Recognition of a four helix bundle protein by a nanobody

The target is a four helix bundle protein from Bacteroidota: MLNLSHKKLIAWQRAIEFLPVLYQLAEKLPNEERYNLVSQMKRAGLSVSNNLAEGSSRKSKLEKNRFFEIACSSLVEIDNCIEASLILKFLSKNDINNAETKLEEMFKLISGLIASNNK

The starting nanobody, numbered sequentially like the target: QVQLVESGGGVVQPGRSLRLSCAASGSTSNIILMGWYRQAPGKQRELVASIFSINGYTNYADSVKGRFTISRDNSKNTMYLQMNSLKPEDTAVYYCYALQEEDDDEGEMEVTLYWGQGTQVTVSS

A model of the two together, with the target as the first chain:
């Protein structure tokens, strides 16, 4: 396993720490959702860290931000999956408190990375 | 496959200490994050503490900050949770977890999440 610079990013570390939270939340969904909402949530969760790693490997700030913006879009996708799960009554508001807090933190961190590159 | 075995739980009086251990065995290369969750009766699992393998960065729940310390002995593939100044609200089943990174053929990160079976900690007079 390579020791690459993205592993020092706070945003990447938070995205990795979020995966246990997201996976436990997905486990509360019905088995019928295994190839639907469950799959989409887990895939979007991995996409956050993957795009942070990809952006970190790029040389230009413009290219870095293209990937960091995809990471932000993946956070929005997770939020939408959670909202759909609330609407369909697969989850309750009490189930999502920890995930909600971590999504907000990640969104701020990645937005800060994008802003710092726009200087 | 990774197997996680917790130990060190028990019944203690408030104010006392316990040290939990989590031994990892099997194919343990590329474990990037280890930590502890806990679940009290009628509540959801909550994060207690985590530690990254690459740089030892730690994170703690506010409710345990300053009282609990997570550490890792890489030579033994064992993680520890030192729990000081225990309170009745710390009563829970404590679960060790590990996140293992695997690369696919295209170099994209894939992860597998492992859980231990849990160890009971009871803080009561």
């Amino acid at each position: 396993m390579l020791n690459l610079s993205h592993k020092k990013l706070i945003a990447w570390q938070r995205a990795i720490e979020f995966l246990p939270v997201l996976y436990q939340l997905a486990e509360k969904l019905p088995n019928e959702e295994r190839y639907n909402l469950v799959s989409q949530m887990k895939r979007a969760g991995l996409s956050v860290s993957n795009n942070l790693a990809e952006g970190s490997s790029r040389k230009s700030k413009l290219e870095k931000n293209r990937f960091f913006e995809i990471a932000c879009s993946s956070l929005v996708e997770i939020d939408n999956c959670i909202e759909a799960s609330l609407i369909l009554k697969f989850l309750s508001k009490n189930d999502i408190n920890n995930a909600e807090t971590k999504l907000e933190e990640m969104f701020k961190l990645i937005s800060g990375l994008i802003a710092s590159n726009n200087k | 496959q990774v197997q996680l075995v917790e130990s060190g739980g028990g019944v203690v009086q408030p104010g006392r200490s316990l040290r939990l251990s989590c031994a990892a065995s099997g194919s343990t290369s590329n474990i990037i994050l280890m930590g502890w969750y806990r679940q009290a009766p009628g509540k959801q699992r909550e994060l207690v503490a985590s530690i990254f393998s690459i740089n030892g960065y730690t994170n703690y729940a506010d409710s345990v900050k300053g009282r609990f310390t997570i550490s890792r002995d890489n030579s033994k593939n064992t993680m520890y949770l030192q729990m000081n100044s225990l309170k009745p609200e710390d009563t829970a089943v404590y679960y060790c977890y590990a996140l293992q990174e695997e690369d696919d053929d295209e170099g994209e990160m894939e992860v597998t999440l492992y859980w231990g079976q849990g160890t009971q900690v009871t803080v009561s007079s």

All structures and binding outcomes here are computed predictions, not experimental measurements.

The first trial edits the nanobody with L33M/Y57V. Leu33, in CDR1, rests against target Ile16 and Glu17, while Tyr57, in CDR2, hydrogen bonds to target Arg14. The pair is expected to reduce affinity, and the starting design remains the parent. The variant cannot be placed reliably on the target. Valine cannot supply that hydrogen bond and methionine is more flexible than leucine, so either could be responsible.

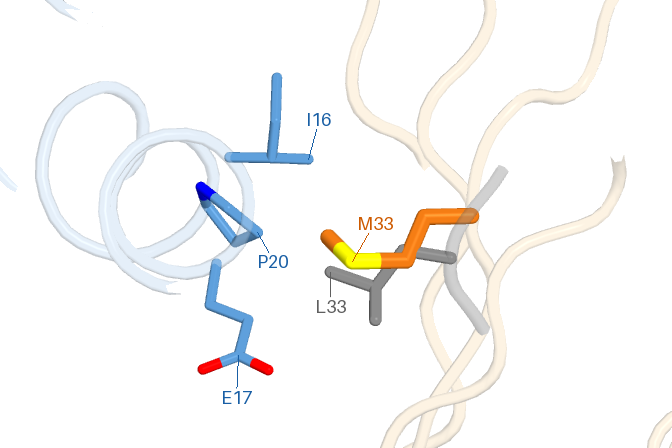
L33M near target Ile16, Glu17 and Pro20, with the old side chain gray, the new one orange and target residues blue. Here and below, any dashes link polar atoms that lie close in one sampled model; the discussion ignores those that don't recur across predictions.

Next comes F52E/E108Q. Phe52 of CDR2 lies against target Trp12, Gln13, Ile16 and Glu17, whereas Glu108 of CDR3 only grazes target Asn50. The result is a large predicted loss, with no dependable binding orientation. Replacing a nonpolar ring with a carboxylate near target Glu17 is the likelier cause, though the edits are not separated.

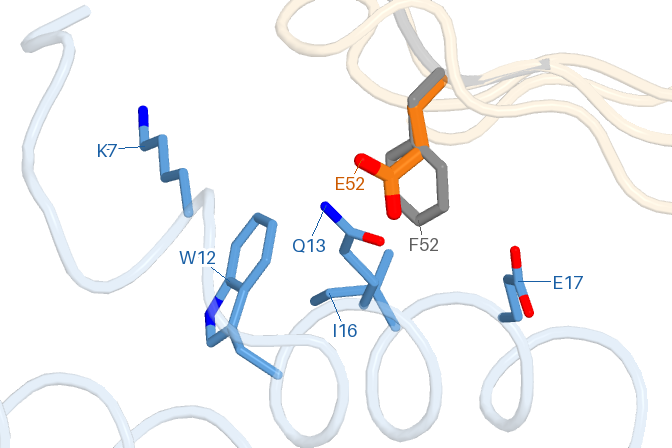
F52E, overlaid on the parent's pose, with target Trp12, Gln13, Ile16 and Glu17.

N30V/S50Y changes two marginal contacts, Asn30 of CDR1 with target Met1 and Ser50 of CDR2 with target Glu17. The modelled interaction gets much weaker, and the variant's position becomes uncertain. The old contacts explain little, although a tyrosine may not fit where serine did.

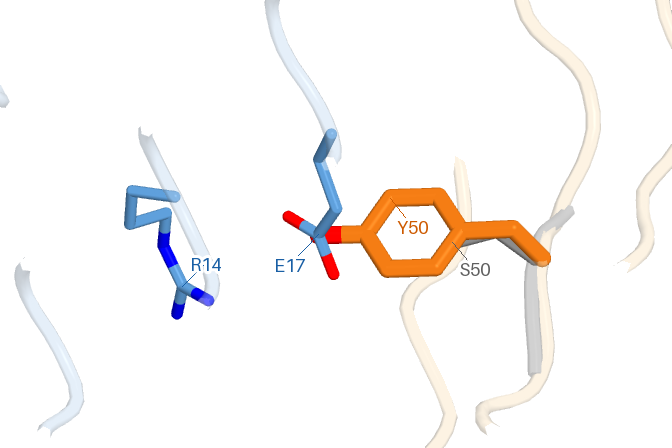
S50Y, overlaid on the parent's pose, with target Arg14 and Glu17.

F52I, made alone, replaces the ring that covers target Trp12, Gln13, Ile16 and Glu17. It is predicted to be neutral and is not kept. Ile52 retains only the contact with Gln13, while the binder's Leu33 gains one with target Pro20. An aromatic ring thus seems dispensable when the replacement is hydrophobic, perhaps because neighboring packing compensates.

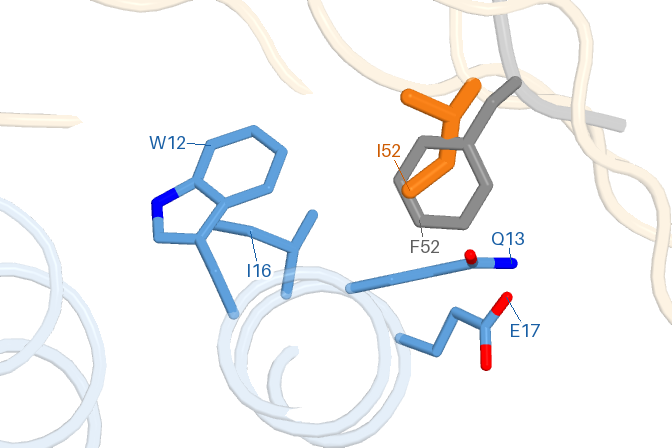
F52I beside target Trp12, Gln13, Ile16 and Glu17.

D103R reverses the charge of a CDR3 residue that has no persistent contact with the target. This edit is expected to enhance affinity greatly, and the variant becomes the parent. Arg103 merely brushes target Asn50, too little to explain the gain. It interrupts a strongly acidic run in the loop, so it may ease internal repulsion and favor a conformation suited to binding.

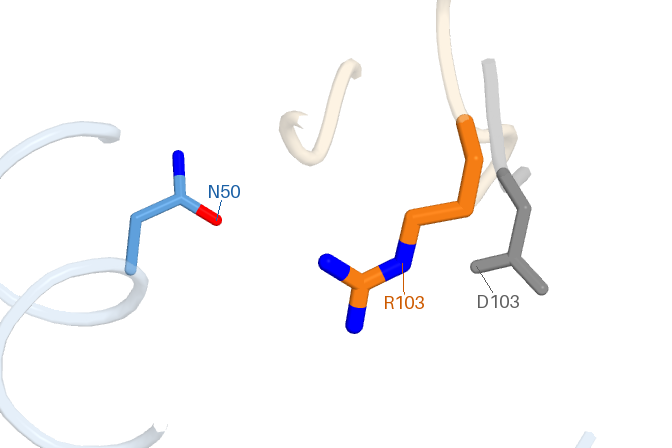
D103R with target Asn50.

L33M/F52Y alters two binder residues that both lean on target Ile16 and Glu17, with Phe52 also reaching Trp12 and Gln13. The predicted effect is strongly negative, and no convincing complex emerges. The added hydroxyl may be hard to accommodate, but L33M also featured in an earlier predicted loss, so tyrosine cannot be singled out.

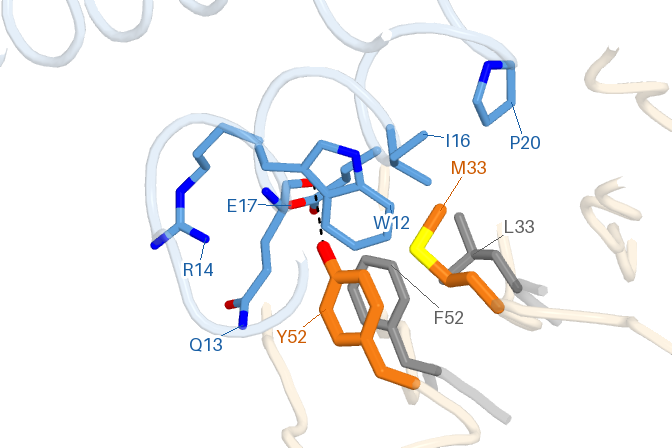
L33M/F52Y among target Trp12, Gln13, Ile16, Glu17 and Pro20.

In F52N/N59R, both edits fall in CDR2, where Phe52 covers the patch around target Ile16 and Asn59 lies against target Glu17. The combination is predicted to be highly deleterious, and its binding geometry is unresolved. Every variant with a more polar residue at 52 has fared badly, which suggests a need for hydrophobicity, though each carries a second edit.

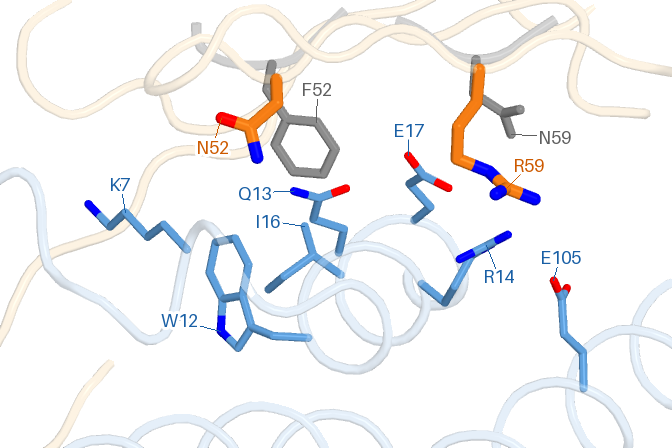
F52N/N59R with target Trp12, Gln13, Arg14, Ile16 and Glu17.

N30Y/V111W introduces two aromatic side chains. Asn30 has only its glancing contact with target Met1, while Val111 of CDR3 nestles against target Leu19, Tyr23 and Leu46. A large loss is predicted, without a trustworthy placement. Tryptophan may overfill the site that valine occupies, but this trial cannot exclude a cost from Tyr30.

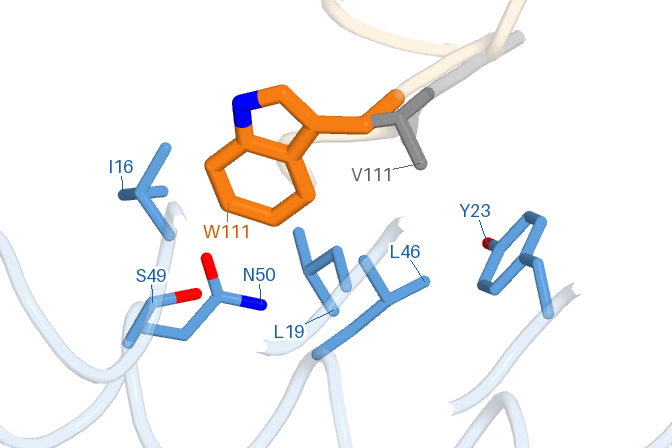
V111W near target Leu19, Tyr23, Leu46 and Asn50.

The next trial is S50N/L113F. Ser50 lightly touches target Glu17, and Leu113 of CDR3 sits on target Pro20 and Tyr23. These edits are expected to reduce affinity sharply, and the variant finds no well-defined position. Both add bulk, so crowding at either site is plausible. It is also the second large predicted loss involving a bigger residue at 50.

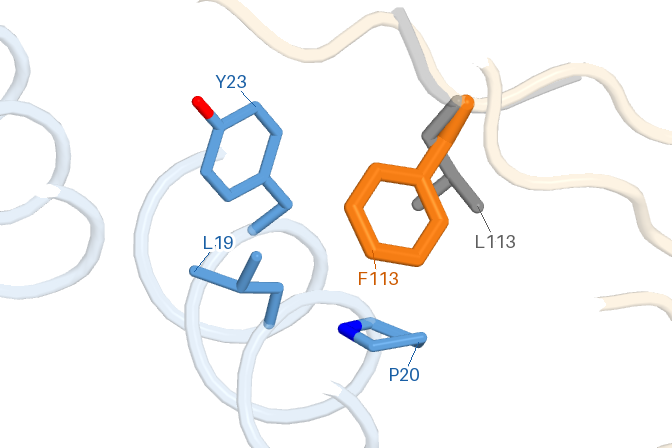
L113F, overlaid on the parent's pose, with target Leu19, Pro20 and Tyr23.

I32L/E110D pairs two conservative edits. Ile32 of CDR1 contacts target Met1 and Ile16, and Glu110 of CDR3 skims target Leu46. The modelled interaction gets stronger, and both edits pass into the new parent. Leu32 keeps the same partners, while Asp110 lightly touches Tyr23 as well as Leu46. Such similar contacts do not account for the gain, and neither edit can be credited alone.

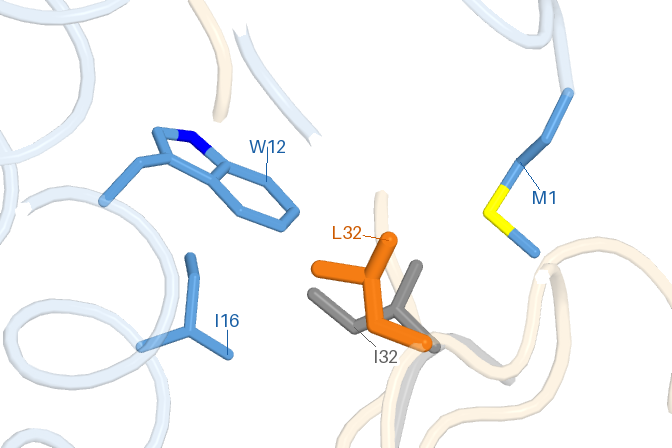
I32L beside target Met1, Trp12 and Ile16.

V111W now appears by itself, replacing the valine set against target Leu19, Tyr23 and Leu46. The predicted effect is again strongly negative, with no reliable bound arrangement. This time the tryptophan alone is responsible. Since both side chains are hydrophobic, size and shape are the probable cause: the site appears to fit a compact branched group but not a broad double ring.

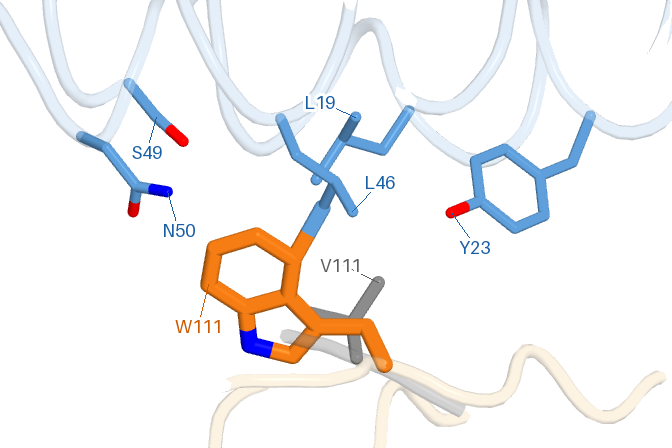
V111W with target Leu19, Tyr23, Leu46, Ser49 and Asn50.

N59R/E101L changes Asn59, which rests on target Glu17, and Glu101 of CDR3, which scarcely reaches target Met1. The pair is predicted to be deleterious. Arg59 forms a salt bridge with Glu17, but it also lies against target Arg14 and near target Lys102, whose like charges may offset the benefit. Leu101 only grazes target Ile16 and Leu46. Elsewhere in CDR3, Met109 loses its contact with Ile16 and its backbone hydrogen bond to target Asn50, and Leu113 leaves target Tyr23, so a disturbed loop may contribute too.

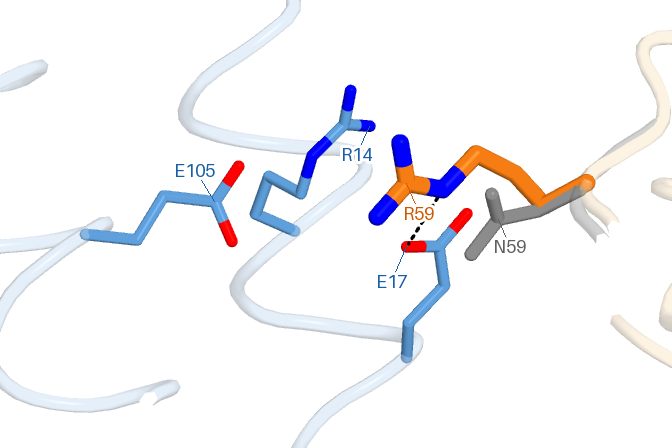
N59R with target Arg14, Glu17 and Glu105.

N59S shortens the same side chain next to target Glu17. Predicted affinity is essentially unchanged, and the parent stands. Ser59 makes only faint contact with Glu17, and the binder's Leu113 loses its contact with target Tyr23. Neither interaction appears essential.

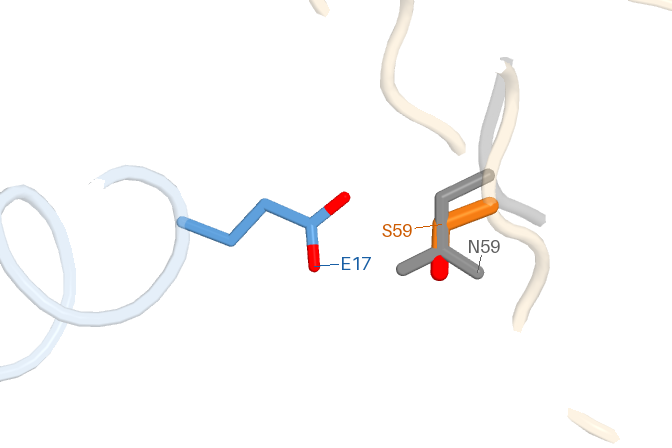
N59S beside target Glu17.

I54S/Y57K replaces two CDR2 residues. Ile54 lies on target Asn3 and Lys7, and in the current parent Tyr57 rests against target Gln13. There is a predicted gain, and this variant takes over as parent. Lys57 keeps the packing with Gln13 and adds a hydrogen bond to it. Ser54 retains just a light touch on Lys7, and the binder's Leu32 parts from target Met1. The new bond may help, as may a small polar residue facing polar target side chains, but their shares are unknown.

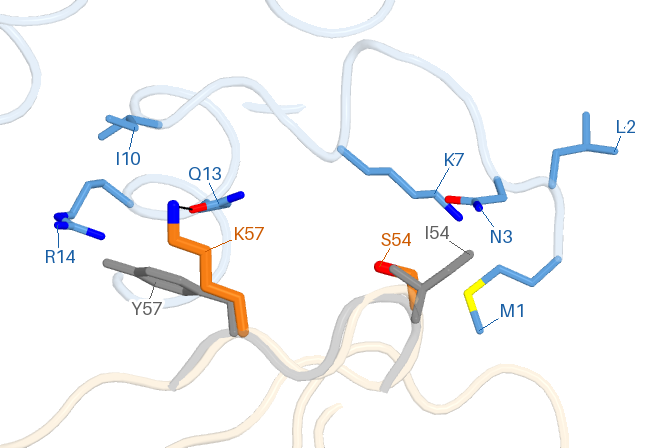
I54S/Y57K near target Asn3, Lys7, Gln13 and Arg14.

K57D/M109P follows. Lys57 packs against and hydrogen bonds to target Gln13, while Met109 contacts target Ile16 and hydrogen bonds through its backbone to target Asn50. The modelled interaction gets weaker. Asp57 preserves the bond to Gln13 but not the packing. Pro109 touches Asn50 without the hydrogen bond and gives up Ile16. The binder's Leu32 also leaves Ile16, joining Asn30 against target Met1. Proline lacks an amide hydrogen and constrains the backbone, which could explain the loss, as could the shorter, acidic side chain at 57.

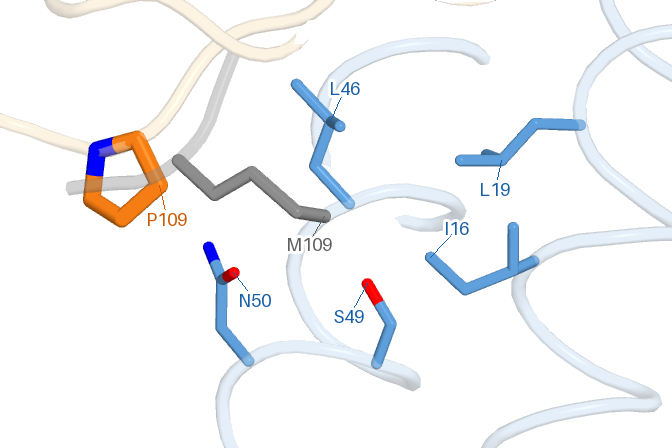
M109P with target Ile16, Leu19, Leu46 and Asn50.

E106A/T112S edits two CDR3 residues that make no lasting contact with the target. The predicted effect is neutral, and the edits are not retained. Ala106 and Ser112 likewise stay clear of the target. Removing an acidic residue from this loop is apparently not enough to reproduce the predicted benefit of D103R.

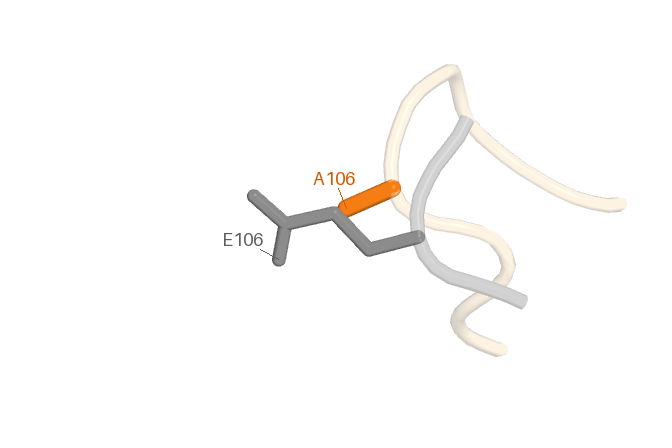
E106A, with no target residue close enough to be drawn.

I31L/L99I exchanges isomers at two sites. Ile31 of CDR1 has no stable target contact, and Leu99 of CDR3 presses against target Leu19. The exchange is expected to reduce affinity, so the parent is kept. Ile99 meets target Pro20 instead of Leu19, and Leu31 brushes target Met1. Contacts also appear from the binder's Asn30 to Met1, Leu32 to Trp12 and, by a hydrogen bond, Asn59 to Glu17. These may not make up for losing Leu19, although the edit at 31 could also be the cause.

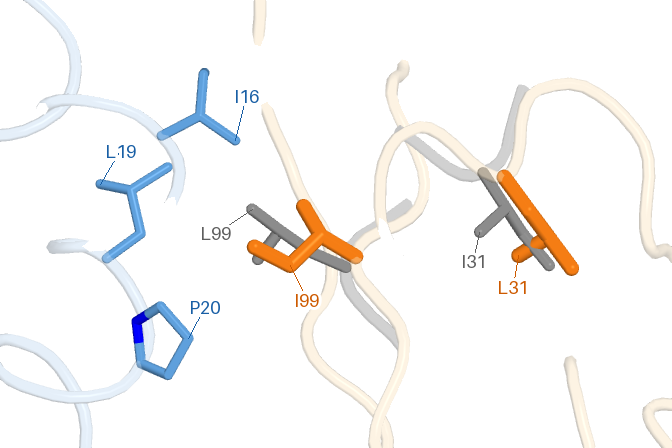
I31L/L99I with target Ile16, Leu19 and Pro20.

The best design carries I32L/I54S/Y57K/D103R/E110D and is predicted to bind far more strongly than the start, with a confidently modelled interface: QVQLVESGGGVVQPGRSLRLSCAASGSTSNILLMGWYRQAPGKQRELVASIFSSNGKTNYADSVKGRFTISRDNSKNTMYLQMNSLKPEDTAVYYCYALQEERDDEGEMDVTLYWGQGTQVTVSS

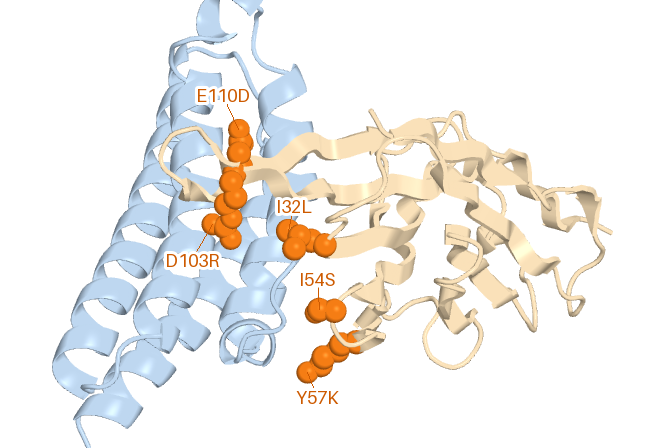
The final complex, with the target pale blue, the binder pale orange and side chains that differ from the start as orange spheres.

The predictions favor a binder that covers the target's helical face with closely fitted hydrophobic side chains. Leu32, Leu33, Phe52 and Met109 gather around target Ile16. Leu99 meets target Leu19, Val111 meets Leu19, Tyr23 and Leu46, and Tyr97 and Leu113 cover Pro20, with framework Trp115 against target Gln24. Position 111 is best kept compact, and 52 accepts phenylalanine or isoleucine. Hydrogen bonds complete the modelled interface, from Lys57 to target Gln13, the Met109 backbone to target Asn50, and framework Gln44 to target Asp95. Arginine at 103 is strongly favored despite little direct contact, and small polar residues suffice at 54 and 59.

The clearest edit to avoid is tryptophan at 111. On the weaker evidence of paired edits, the predictions also disfavor polar residues at 52, more bulk at 50 or 113, methionine at 33, isoleucine at 99, proline at 109, and arginine at 59, where a salt bridge to target Glu17 comes with like charges close by.